# A Nanobody on the Helical Face of a Clostridium Helix-Turn-Helix Protein

The surface covered by this binder is a largely greasy groove on a helix-turn-helix domain protein from Clostridium, a member of a fold family best known for binding DNA. The groove is bordered by charged and polar residues, so a binder has to satisfy both kinds of chemistry. The binder is a nanobody, a single antibody domain that reaches its target mainly through three loops, called CDR1, CDR2 and CDR3. Structures and effects alike were computed from modelled interfaces; nothing was measured in the laboratory.

Target sequence: MINILEKLHEKFLENESHERIKFLRRQNNLTIREAAEKSITTEKCWSDWEHGKVVPRDKNKKIIASVLGVDVETIFGTSQEVEEFIR

Starting nanobody sequence: QVQLVESGGGLVQPGGSLRLSCAASGFIIANYPVSWVRQAPGEGFEWVSSIFDDGEIHDGDSAKGRFTTSRDDAKNTLYLQMSNLQPEDTGVYYCATVKIISLRGVSISWGQGTQVTVSS

This is the structural model for those sequences.
């Protein structure tokens, strides 16, 4: 039980923010098209966020987090804060 | 509604094989990390293996060399192929998935479990 949580959290924490966006989109069962529609942007723009080609501005960080059902820190927060939680 | 349903357990002799299934409904199993865990009578839970959303498989010590985890995305089903079963493998086998809900929080979903009994 604890090992499952640790492995998931470790893998998620090791991800860059753009990789976390992809992970959370898939967790919400959203296609890129659906995520783009919910964020009122293009599929290309959403894809560029997921692949690290474009760093979202602060306004868009809040929109992305809202679409993905988490707070901004979950996507864009530092791994050290999460390591303290997992401990 | 999220549901996981394990099946395929039963009574088998030592050295035997079983294939367990975990059918998922209410979500796309390929989008989540999903794990097999087991509980022997009177003991705690033991992690058996996990398959991550990218298809990576991570095995616990009990699974290495004997058990194979796989996923059929078309059937939305996770499998555990167990071989060379021994009495120590007796227990209830569960599939579980974990959802990230915040930087510091996860949510766990479990199935009801399927009984595996290895006895001569």
């Amino acid at each position: 039980m604890i090992n499952i949580l640790e492995k998931l959290h470790e893998k998620f924490l090791e991800n860059e923010s753009h990789e976390r966006i992809k992970f959370l989109r898939r967790q919400n069962n959203l296609t890129i098209r659906e995520a783009a529609e919910k964020s009122i942007t293009t599929e290309k723009c959403w894809s560029d966020w997921e692949h690290g080609k474009v760093v979202p501005r602060d306004k868009n960080k809040k929109i992305i987090a809202s679409v993905l059902g988490v707070d901004v820190e979950t996507i864009f927060g530092t791994s050290q804060e999460v390591e303290e939680f997992i401990r | 509604q999220v549901q996981l349903v394990e099946s395929g357990g039963g009574l088998v002799q030592p050295g035997g094989s079983l294939r367990l299934s975990c059918a998922a409904s209410g979500f796309i199993i390929a989008n989540y990390p999903v794990s097999w865990v087991r509980q022997a009578p009177g003991e705690g839970f033991e992690w058996v293996s996990s398959i991550f959303d990218d298809g990576e498989i991570h095995d616990g010590d009990s699974a290495k060399g004997r058990f194979t985890t796989s996923r059929d995305d078309a059937k939305n089903t996770l499998y555990l192929q167990m071989s060379n079963l021994q009495p120590e493998d007796t227990g209830v086998y569960y599939c579980a998935t974990v959802k990230i809900i915040s930087l510091r929080g996860v949510s766990i979903s479990w199935g009801q479990g399927t009984q595996v009994t290895v006895s001569s």

Residues are numbered sequentially along each chain. On the target, Ile4, Leu5, Leu8 and Phe12 line one helix, and Phe23 and Leu24 add to the greasy surface. Arg26, Gln27 and Asn29 form a polar edge, while Glu73, Thr74 and Val82 lie in a separate patch. In the starting model, CDR1 and CDR2 of the nanobody met the polar edge, and CDR3 ran across the greasy helix to the Glu73 patch. The starting nanobody was the first template. Each round below was compared with the template of the moment, which was replaced only when a variant was predicted to be better.

1. The first round made one substitution in CDR1, asparagine 31 to glutamate. The asparagine packed on the target's Arg26 and hydrogen-bonded to it, including to its backbone, and also hydrogen-bonded to the target's Asn29. Once the substitution was made, the interaction with the target was predicted to be severely undermined, and the template stayed as it was. The model gave no clear placement for the glutamate. Its negative charge might have been expected to suit Arg26, so the contacts leave this result unexplained.

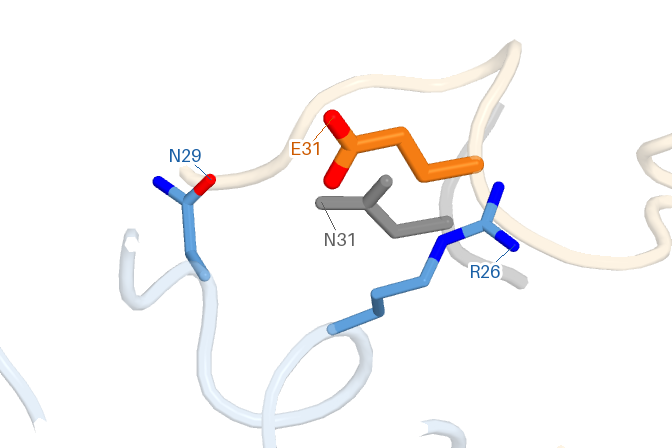
Asparagine 31 to glutamate in the nanobody, near target residues Arg26 and Asn29, with the old side chain gray, the new one orange and the target's residues blue. These views use one predicted model apiece and draw its polar contacts as dashes; the text goes by what most predictions agree on, which may be fewer bonds.

2. The second round turned to CDR3, with leucine 103 to threonine. The leucine packed on the target's Glu73, Thr74 and Val82, and its backbone hydrogen-bonded to Thr74. The threonine variant was predicted to bind the target far worse, so the template was kept. No reliable position emerged for the new side chain. A likely reason is that threonine, smaller and more polar than leucine, offered less greasy surface to this patch.

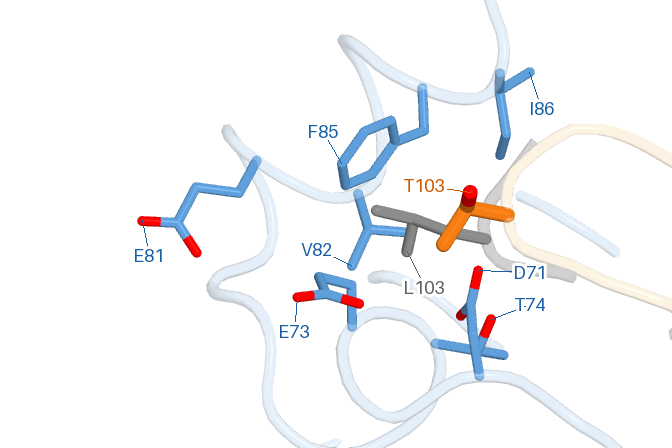
Leucine 103 to threonine in the nanobody, near target residues Glu73, Thr74 and Val82.

3. The same position was changed again, this time leucine 103 to valine. The residue being replaced still had its packing on the target's Glu73, Thr74 and Val82 and its backbone bond to Thr74. Under this substitution, predicted affinity for the target went down, plainly though not as far as with threonine, and the template did not change. The valine's own contacts could not be modelled with confidence. Valine is greasy but shorter than leucine, so lost reach is a reasonable inference.

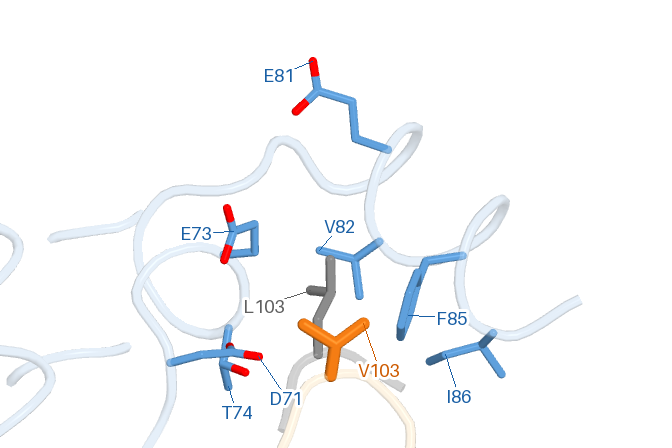
Leucine 103 to valine in the nanobody, near target residues Glu73, Thr74 and Val82.

4. Two substitutions were made together: asparagine 31 to arginine in CDR1 and aspartate 53 to tyrosine in CDR2. Asn31 held the target's Arg26 and Asn29 as before. Asp53 packed on the target's Phe23 and met Arg26 twice, through a backbone hydrogen bond and a salt bridge. With both changes in place, binding to the target was expected to decrease greatly relative to the template, which was retained. Neither new side chain was placed clearly. The pair probably suffered from charge, since it added a positive group near Arg26 and removed the negative one that paired with it, but the two effects cannot be separated.

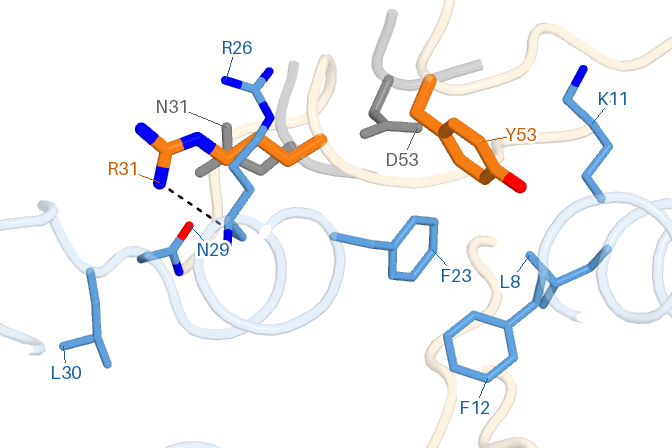
Asparagine 31 to arginine and aspartate 53 to tyrosine in the nanobody, near target residues Phe23, Arg26 and Asn29.

5. Tryptophan was then introduced at two places, aspartate 53 to tryptophan and leucine 103 to tryptophan. The aspartate made the salt bridge to the target's Arg26, and the leucine packed against the Glu73 patch. The double variant was predicted to lose affinity for the target, by a plain margin, and was not carried forward. The model was unsure of both tryptophans. An uncharged ring cannot replace the aspartate's salt bridge, which may account for part of the loss; the share due to position 103 is unknown.

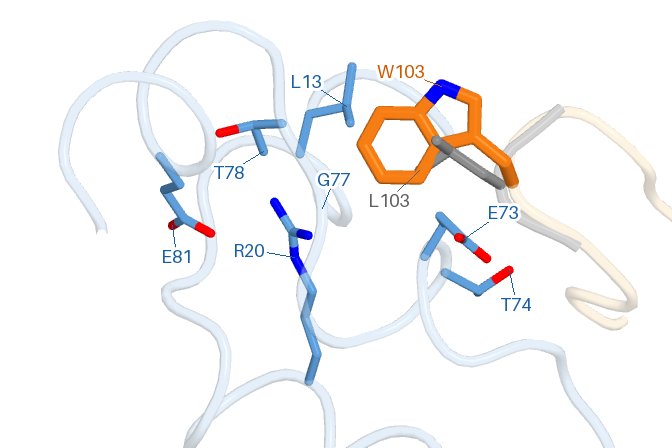
Leucine 103 to tryptophan in the nanobody, near target residues Glu73, Thr74 and Gly77.

6. This round changed tyrosine 32 to arginine in CDR1. The tyrosine packed on the target's Gln27 and hydrogen-bonded to its backbone. What the substitution did, basically, was boost predicted binding, and the arginine variant became the new template. The contacts do not show why. Arg32 only grazed Gln27 in the model, and two neighbors lost ground as well: Asn31 its hydrogen bond to the target's Asn29, and Asp53 its salt bridge to Arg26.

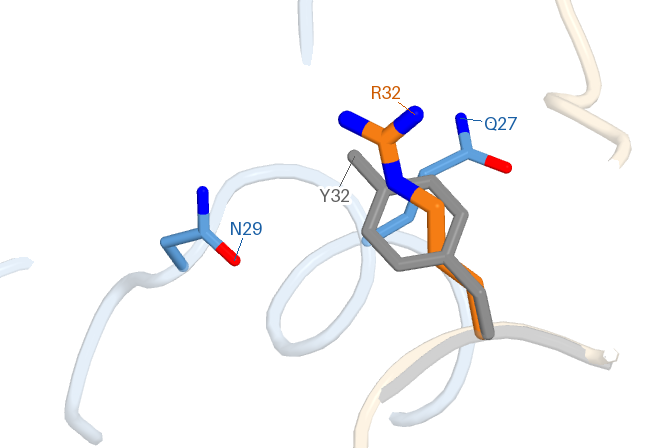
Tyrosine 32 to arginine in the nanobody, near target residues Gln27 and Asn29.

7. Two CDR3 residues were changed next, isoleucine 100 to tyrosine and arginine 104 to histidine. Ile100 sat among the target's Leu8, Phe12, Phe23 and Leu24, with a backbone hydrogen bond to Gln27, while Arg104 made only a glancing contact with His9. Once both substitutions were made, the interaction with the target was predicted to be undermined, and the Arg32 template stood. Tyr100 kept most of its neighbors but exchanged Leu24 for Ile86, and His104 had no lasting contact. Nearby, Leu103 lost its hold on the target's Thr74. Tyrosine's extra size and polarity may suit the greasy site less well, although the histidine could have contributed.

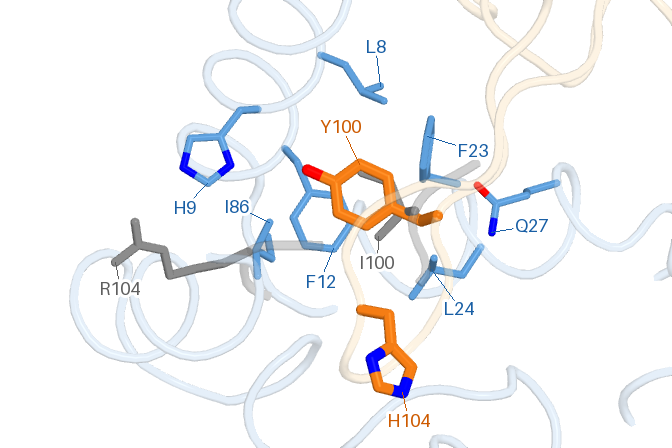
Isoleucine 100 to tyrosine and arginine 104 to histidine in the nanobody, near target residues Leu8, Phe12, Phe23 and Ile86.

8. This round paired asparagine 31 to tyrosine with isoleucine 101 to threonine. Asn31 still packed on the target's Arg26 and hydrogen-bonded to it, whereas Ile101, in CDR3, merely brushed the target's Val70. The double variant was predicted to bind the target better, and both substitutions entered the template. Tyr31 gave up the hydrogen bonds but still packed on Arg26, and Thr101 touched Val70 no more than before. The aromatic ring may be a good partner for the arginine side chain, but the gain belongs to the pair and cannot be assigned to either change.

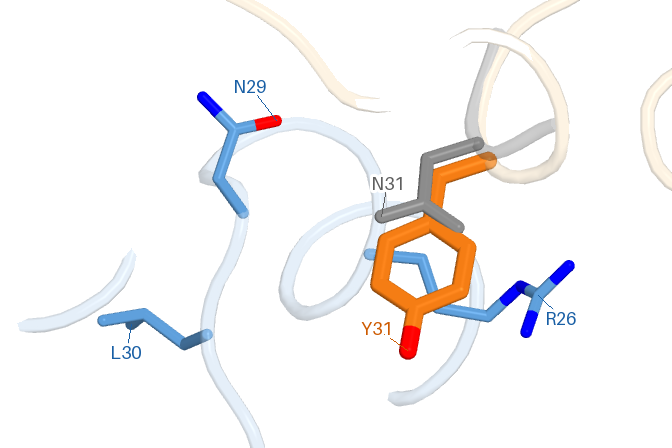
Asparagine 31 to tyrosine in the nanobody, near target residues Arg26, Asn29 and Leu30.

9. Position 31 was then tested alone, tyrosine 31 to leucine. The tyrosine's contact was its packing on the target's Arg26. Under this substitution, predicted affinity for the target went down plainly, and Tyr31 was kept. The leucine also packed on Arg26, so the list of contacts did not change. The difference may lie in their quality, since leucine has no aromatic ring to set against the charged arginine.

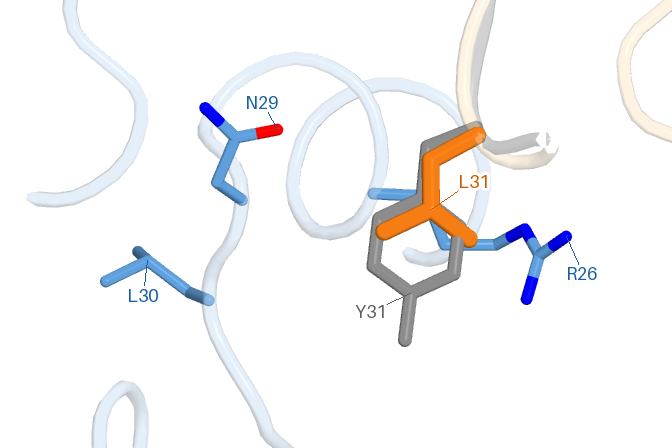
Tyrosine 31 to leucine in the nanobody, near target residues Arg26, Asn29 and Leu30.

10. The next pair was serine 50 to histidine in CDR2 and leucine 103 to arginine in CDR3. Ser50 hardly met the target's Ile4. Leu103 packed on the target's Leu13, Glu73, Thr74 and Val82, with backbone hydrogen bonds to His9 and Thr74. With both changes made, binding to the target was expected to decrease clearly relative to the template, which was left alone. His50 gained packing on Ile4 and Leu8. Arg103 hydrogen-bonded to the backbone of Glu73 but lost Leu13 and Val82 and came close to the target's Arg20. That like charge, together with the lost greasy contact, is a plausible cause, though the histidine cannot be ruled out.

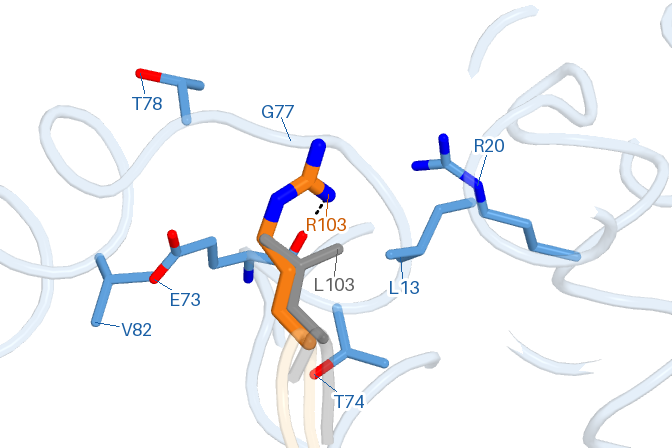
Leucine 103 to arginine in the nanobody, near target residues Leu13, Arg20, Glu73 and Val82.

11. A single CDR3 substitution followed, valine 98 to tryptophan. The valine packed on the target's Leu5 and Leu8. The tryptophan variant was predicted to keep the affinity of the template, and with no gain to justify it, it was not adopted. The larger side chain still covered Leu5 and Leu8 and reached Met1 and Ile4 as well. Extra contact here evidently brought no predicted benefit, perhaps because the bulky ring fitted less neatly.

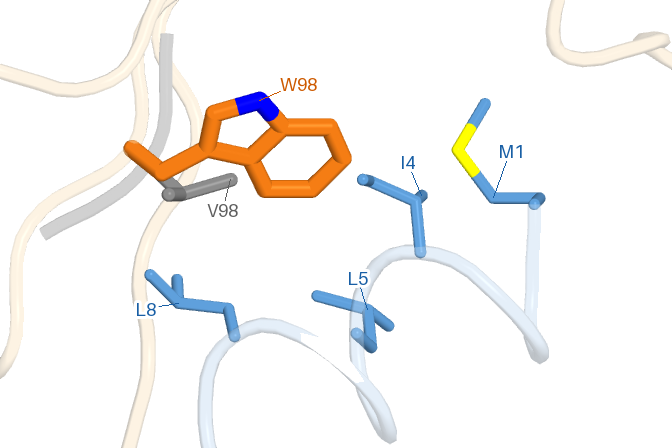
Valine 98 to tryptophan in the nanobody, near target residues Met1, Ile4, Leu5 and Leu8.

12. Two isoleucines were replaced together, isoleucine 28 to phenylalanine in CDR1 and isoleucine 100 to leucine in CDR3. Ile28 packed on the target's Asn29 and hydrogen-bonded to it through its backbone. Ile100 filled the space among Leu8, Phe12, Phe23 and Leu24. What the pair did, basically, was reduce predicted binding by a plain amount, and the template remained. Phe28 lost the backbone bond, Leu100 lost Phe23 and Leu24, and the nanobody's Pro33 and Asp53 also lost contacts. Leucine is as greasy as isoleucine but differently shaped, so a poorer fit is likely, with the blame shared between the two positions.

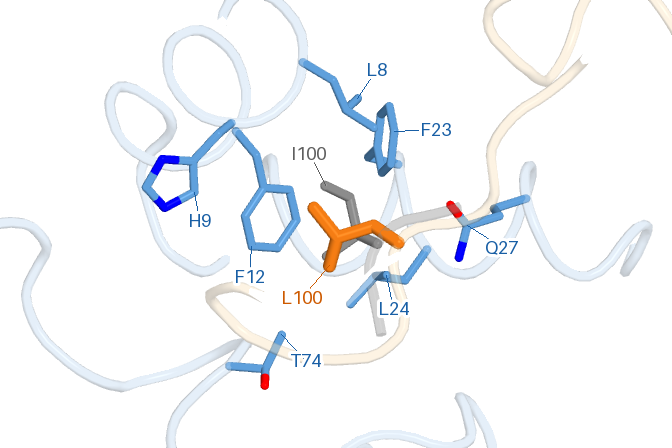
Isoleucine 100 to leucine in the nanobody, near target residues Leu8, Phe12, Phe23 and Leu24.

13. Glutamate was tried again at position 31, now as tyrosine 31 to glutamate. The tyrosine was packed on the target's Arg26. Once the substitution was made, the interaction with the target was predicted to be badly undermined, and Tyr31 stayed. The glutamate did form a salt bridge with Arg26. Around it, however, Ile28 lost both its contacts with the target's Asn29, and Asp53 lost its backbone hydrogen bond to Arg26. These losses probably outweighed the new charge pair.

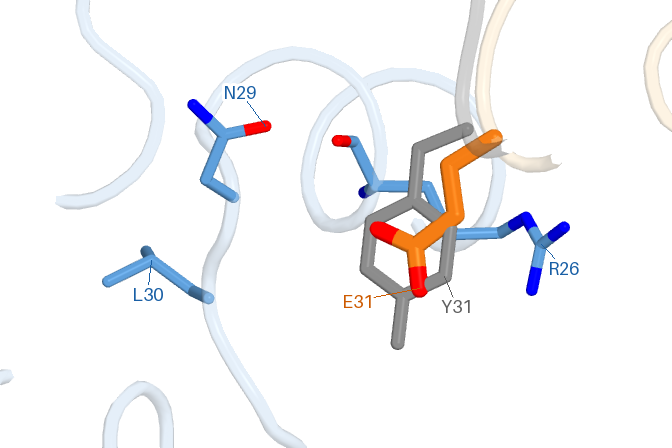
Tyrosine 31 to glutamate in the nanobody, near target residues Arg26, Asn29 and Leu30.

14. Position 98 was revisited with a smaller change, valine 98 to isoleucine. The valine lay against the target's Leu5 and Leu8. The isoleucine variant was predicted to bind the target better, and it became the template. Its partners were the same two leucines. Isoleucine is slightly larger and equally greasy, so it probably covered them more fully.

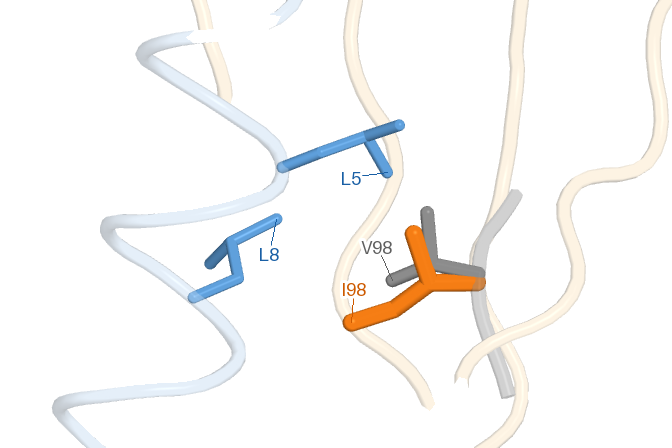
Valine 98 to isoleucine in the nanobody, near target residues Leu5 and Leu8.

15. In CDR1, the substitution was proline 33 to leucine. The proline packed on the target's Leu8 and Phe23. Under this change, predicted affinity for the target went down plainly, and the proline was retained. Leu33 kept Leu8 but exchanged Phe23 for Ile4. Several CDR2 residues gained contacts, yet Ala30 and Asp53 lost their backbone hydrogen bonds to the target's Arg26, and Ile100 lost Phe23. The larger leucine may have disturbed this crowded area.

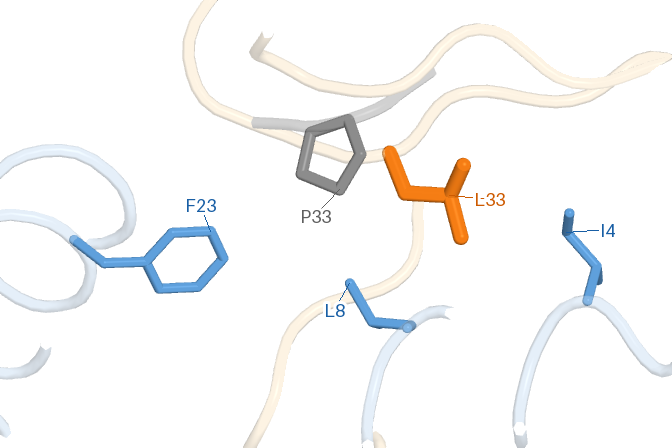
Proline 33 to leucine in the nanobody, near target residues Ile4, Leu8 and Phe23.

16. Leucine 103 was changed once more, to phenylalanine. The leucine packed on the target's Leu13, Glu73 and Thr74, with backbone hydrogen bonds to His9 and Thr74. With phenylalanine there, binding to the target was expected to stay level with the template, and the leucine was kept. The new ring preserved all of these contacts and added Gly77, Glu81 and Val82. A second large, greasy side chain appears to be tolerated here, without the added contacts bringing a gain.

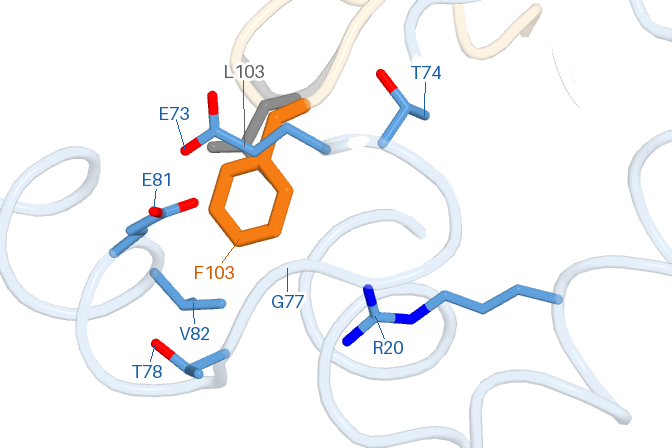
Leucine 103 to phenylalanine in the nanobody, near target residues Glu73, Thr74, Gly77 and Val82.

17. This round combined isoleucine 98 to valine with threonine 101 to isoleucine, returning both positions to their starting residues. Ile98 packed on the target's Leu5 and Leu8, and Thr101 just reached Val70. The double variant was predicted to lose affinity for the target, by a plain margin, so Ile98 and Thr101 stayed. Neither position changed its partners. The smaller valine probably covered the leucines less well, in keeping with round 14, but a contribution from position 101 remains possible.

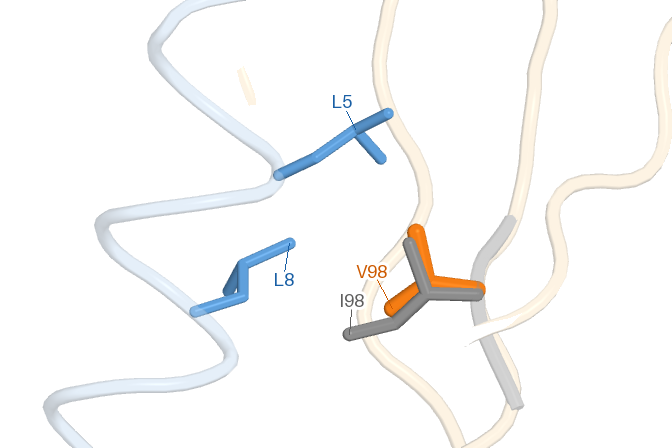
Isoleucine 98 to valine in the nanobody, near target residues Leu5 and Leu8.

18. Serine 50 to asparagine was tested alone in CDR2. The serine made only a marginal contact with the target's Ile4. What the substitution did, basically, was leave predicted binding as it was, and the serine was kept. The asparagine packed on both Ile4 and Leu8. A polar side chain probably gains little from lying against such greasy neighbors.

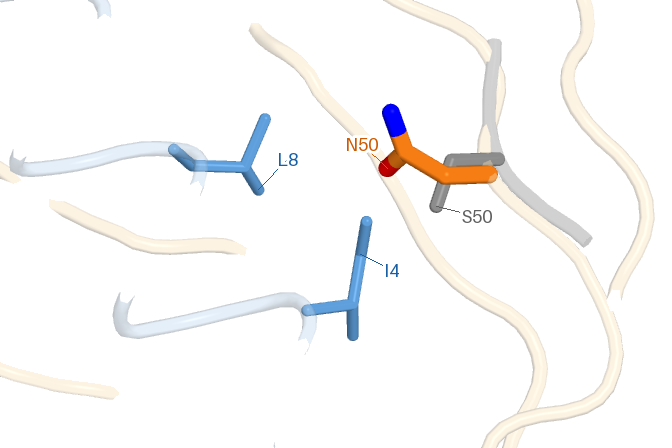
Serine 50 to asparagine in the nanobody, near target residues Ile4 and Leu8.

19. The last round changed two CDR2 residues, aspartate 53 to histidine and histidine 58 to valine. Asp53 packed on the target's Phe23 and hydrogen-bonded to Arg26 through its backbone, while His58 had no lasting contact. Once both substitutions were made, the interaction with the target was predicted to be severely undermined, and the template was unchanged. His53 kept Phe23 but lost the bond to Arg26, Pro33 lost Phe23, and Val58 scarcely reached the target's Lys7. Losing a negative charge beside Arg26 is a likely factor, though the change at 58 came with it.

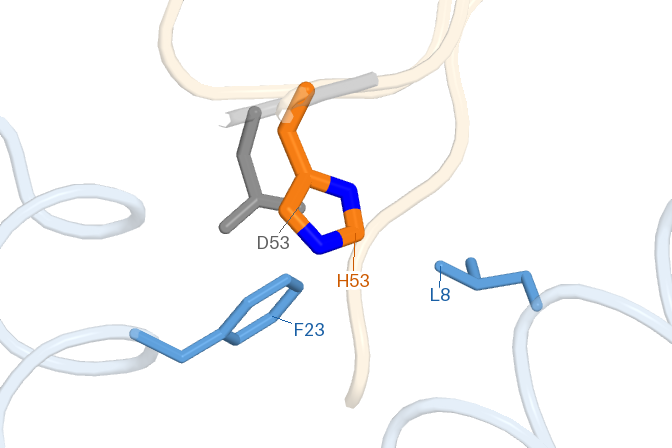
Aspartate 53 to histidine in the nanobody, near target residues Leu8 and Phe23.

The best design overall was therefore the template set in round 14. It carried tyrosine 31, arginine 32, isoleucine 98 and threonine 101, and it was predicted to bind far better than the starting nanobody.

Final nanobody sequence: QVQLVESGGGLVQPGGSLRLSCAASGFIIAYRPVSWVRQAPGEGFEWVSSIFDDGEIHDGDSAKGRFTTSRDDAKNTLYLQMSNLQPEDTGVYYCATIKITSLRGVSISWGQGTQVTVSS

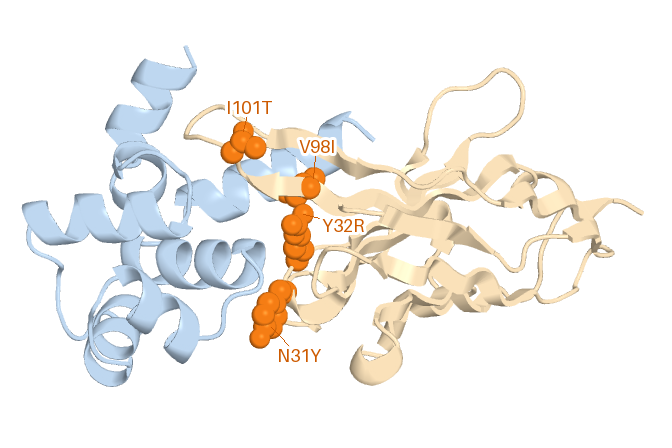
The whole final complex, with the target pale blue, the nanobody pale orange and the side chains that differ from the start shown as orange spheres.

Taken together, the predictions favor a binder that matches the two characters of this surface. Against the target's Leu5 and Leu8, position 98 called for a compact greasy side chain: isoleucine was favored over valine, and tryptophan added contacts without benefit. Position 100, facing Phe12, Phe23 and Leu24, was best left as isoleucine, since tyrosine and leucine both came with losses, each alongside a second change. Proline 33 also belonged in this greasy core.

At the Glu73 patch, position 103 needed greasy bulk. Leucine and phenylalanine were predicted to be equivalent, while valine and especially threonine fell short. Arginine and tryptophan also appeared in weaker variants, but only with partner substitutions.

Along the polar edge, tyrosine at position 31 suited the target's Arg26 better than leucine or glutamate did. Glutamate was strongly disfavored in both settings tried, even when it formed a salt bridge. Arginine 32 was favored for reasons the contacts do not reveal. Aspartate 53 is best kept, because every variant lacking it was predicted to be weaker, although each carried another change too.

The things to avoid are a negative charge at position 31, small or polar side chains at position 103, and any change near Arg26 that disturbs the backbone hydrogen bonds around it. A longer list of contacts was not, by itself, a sign of stronger predicted binding.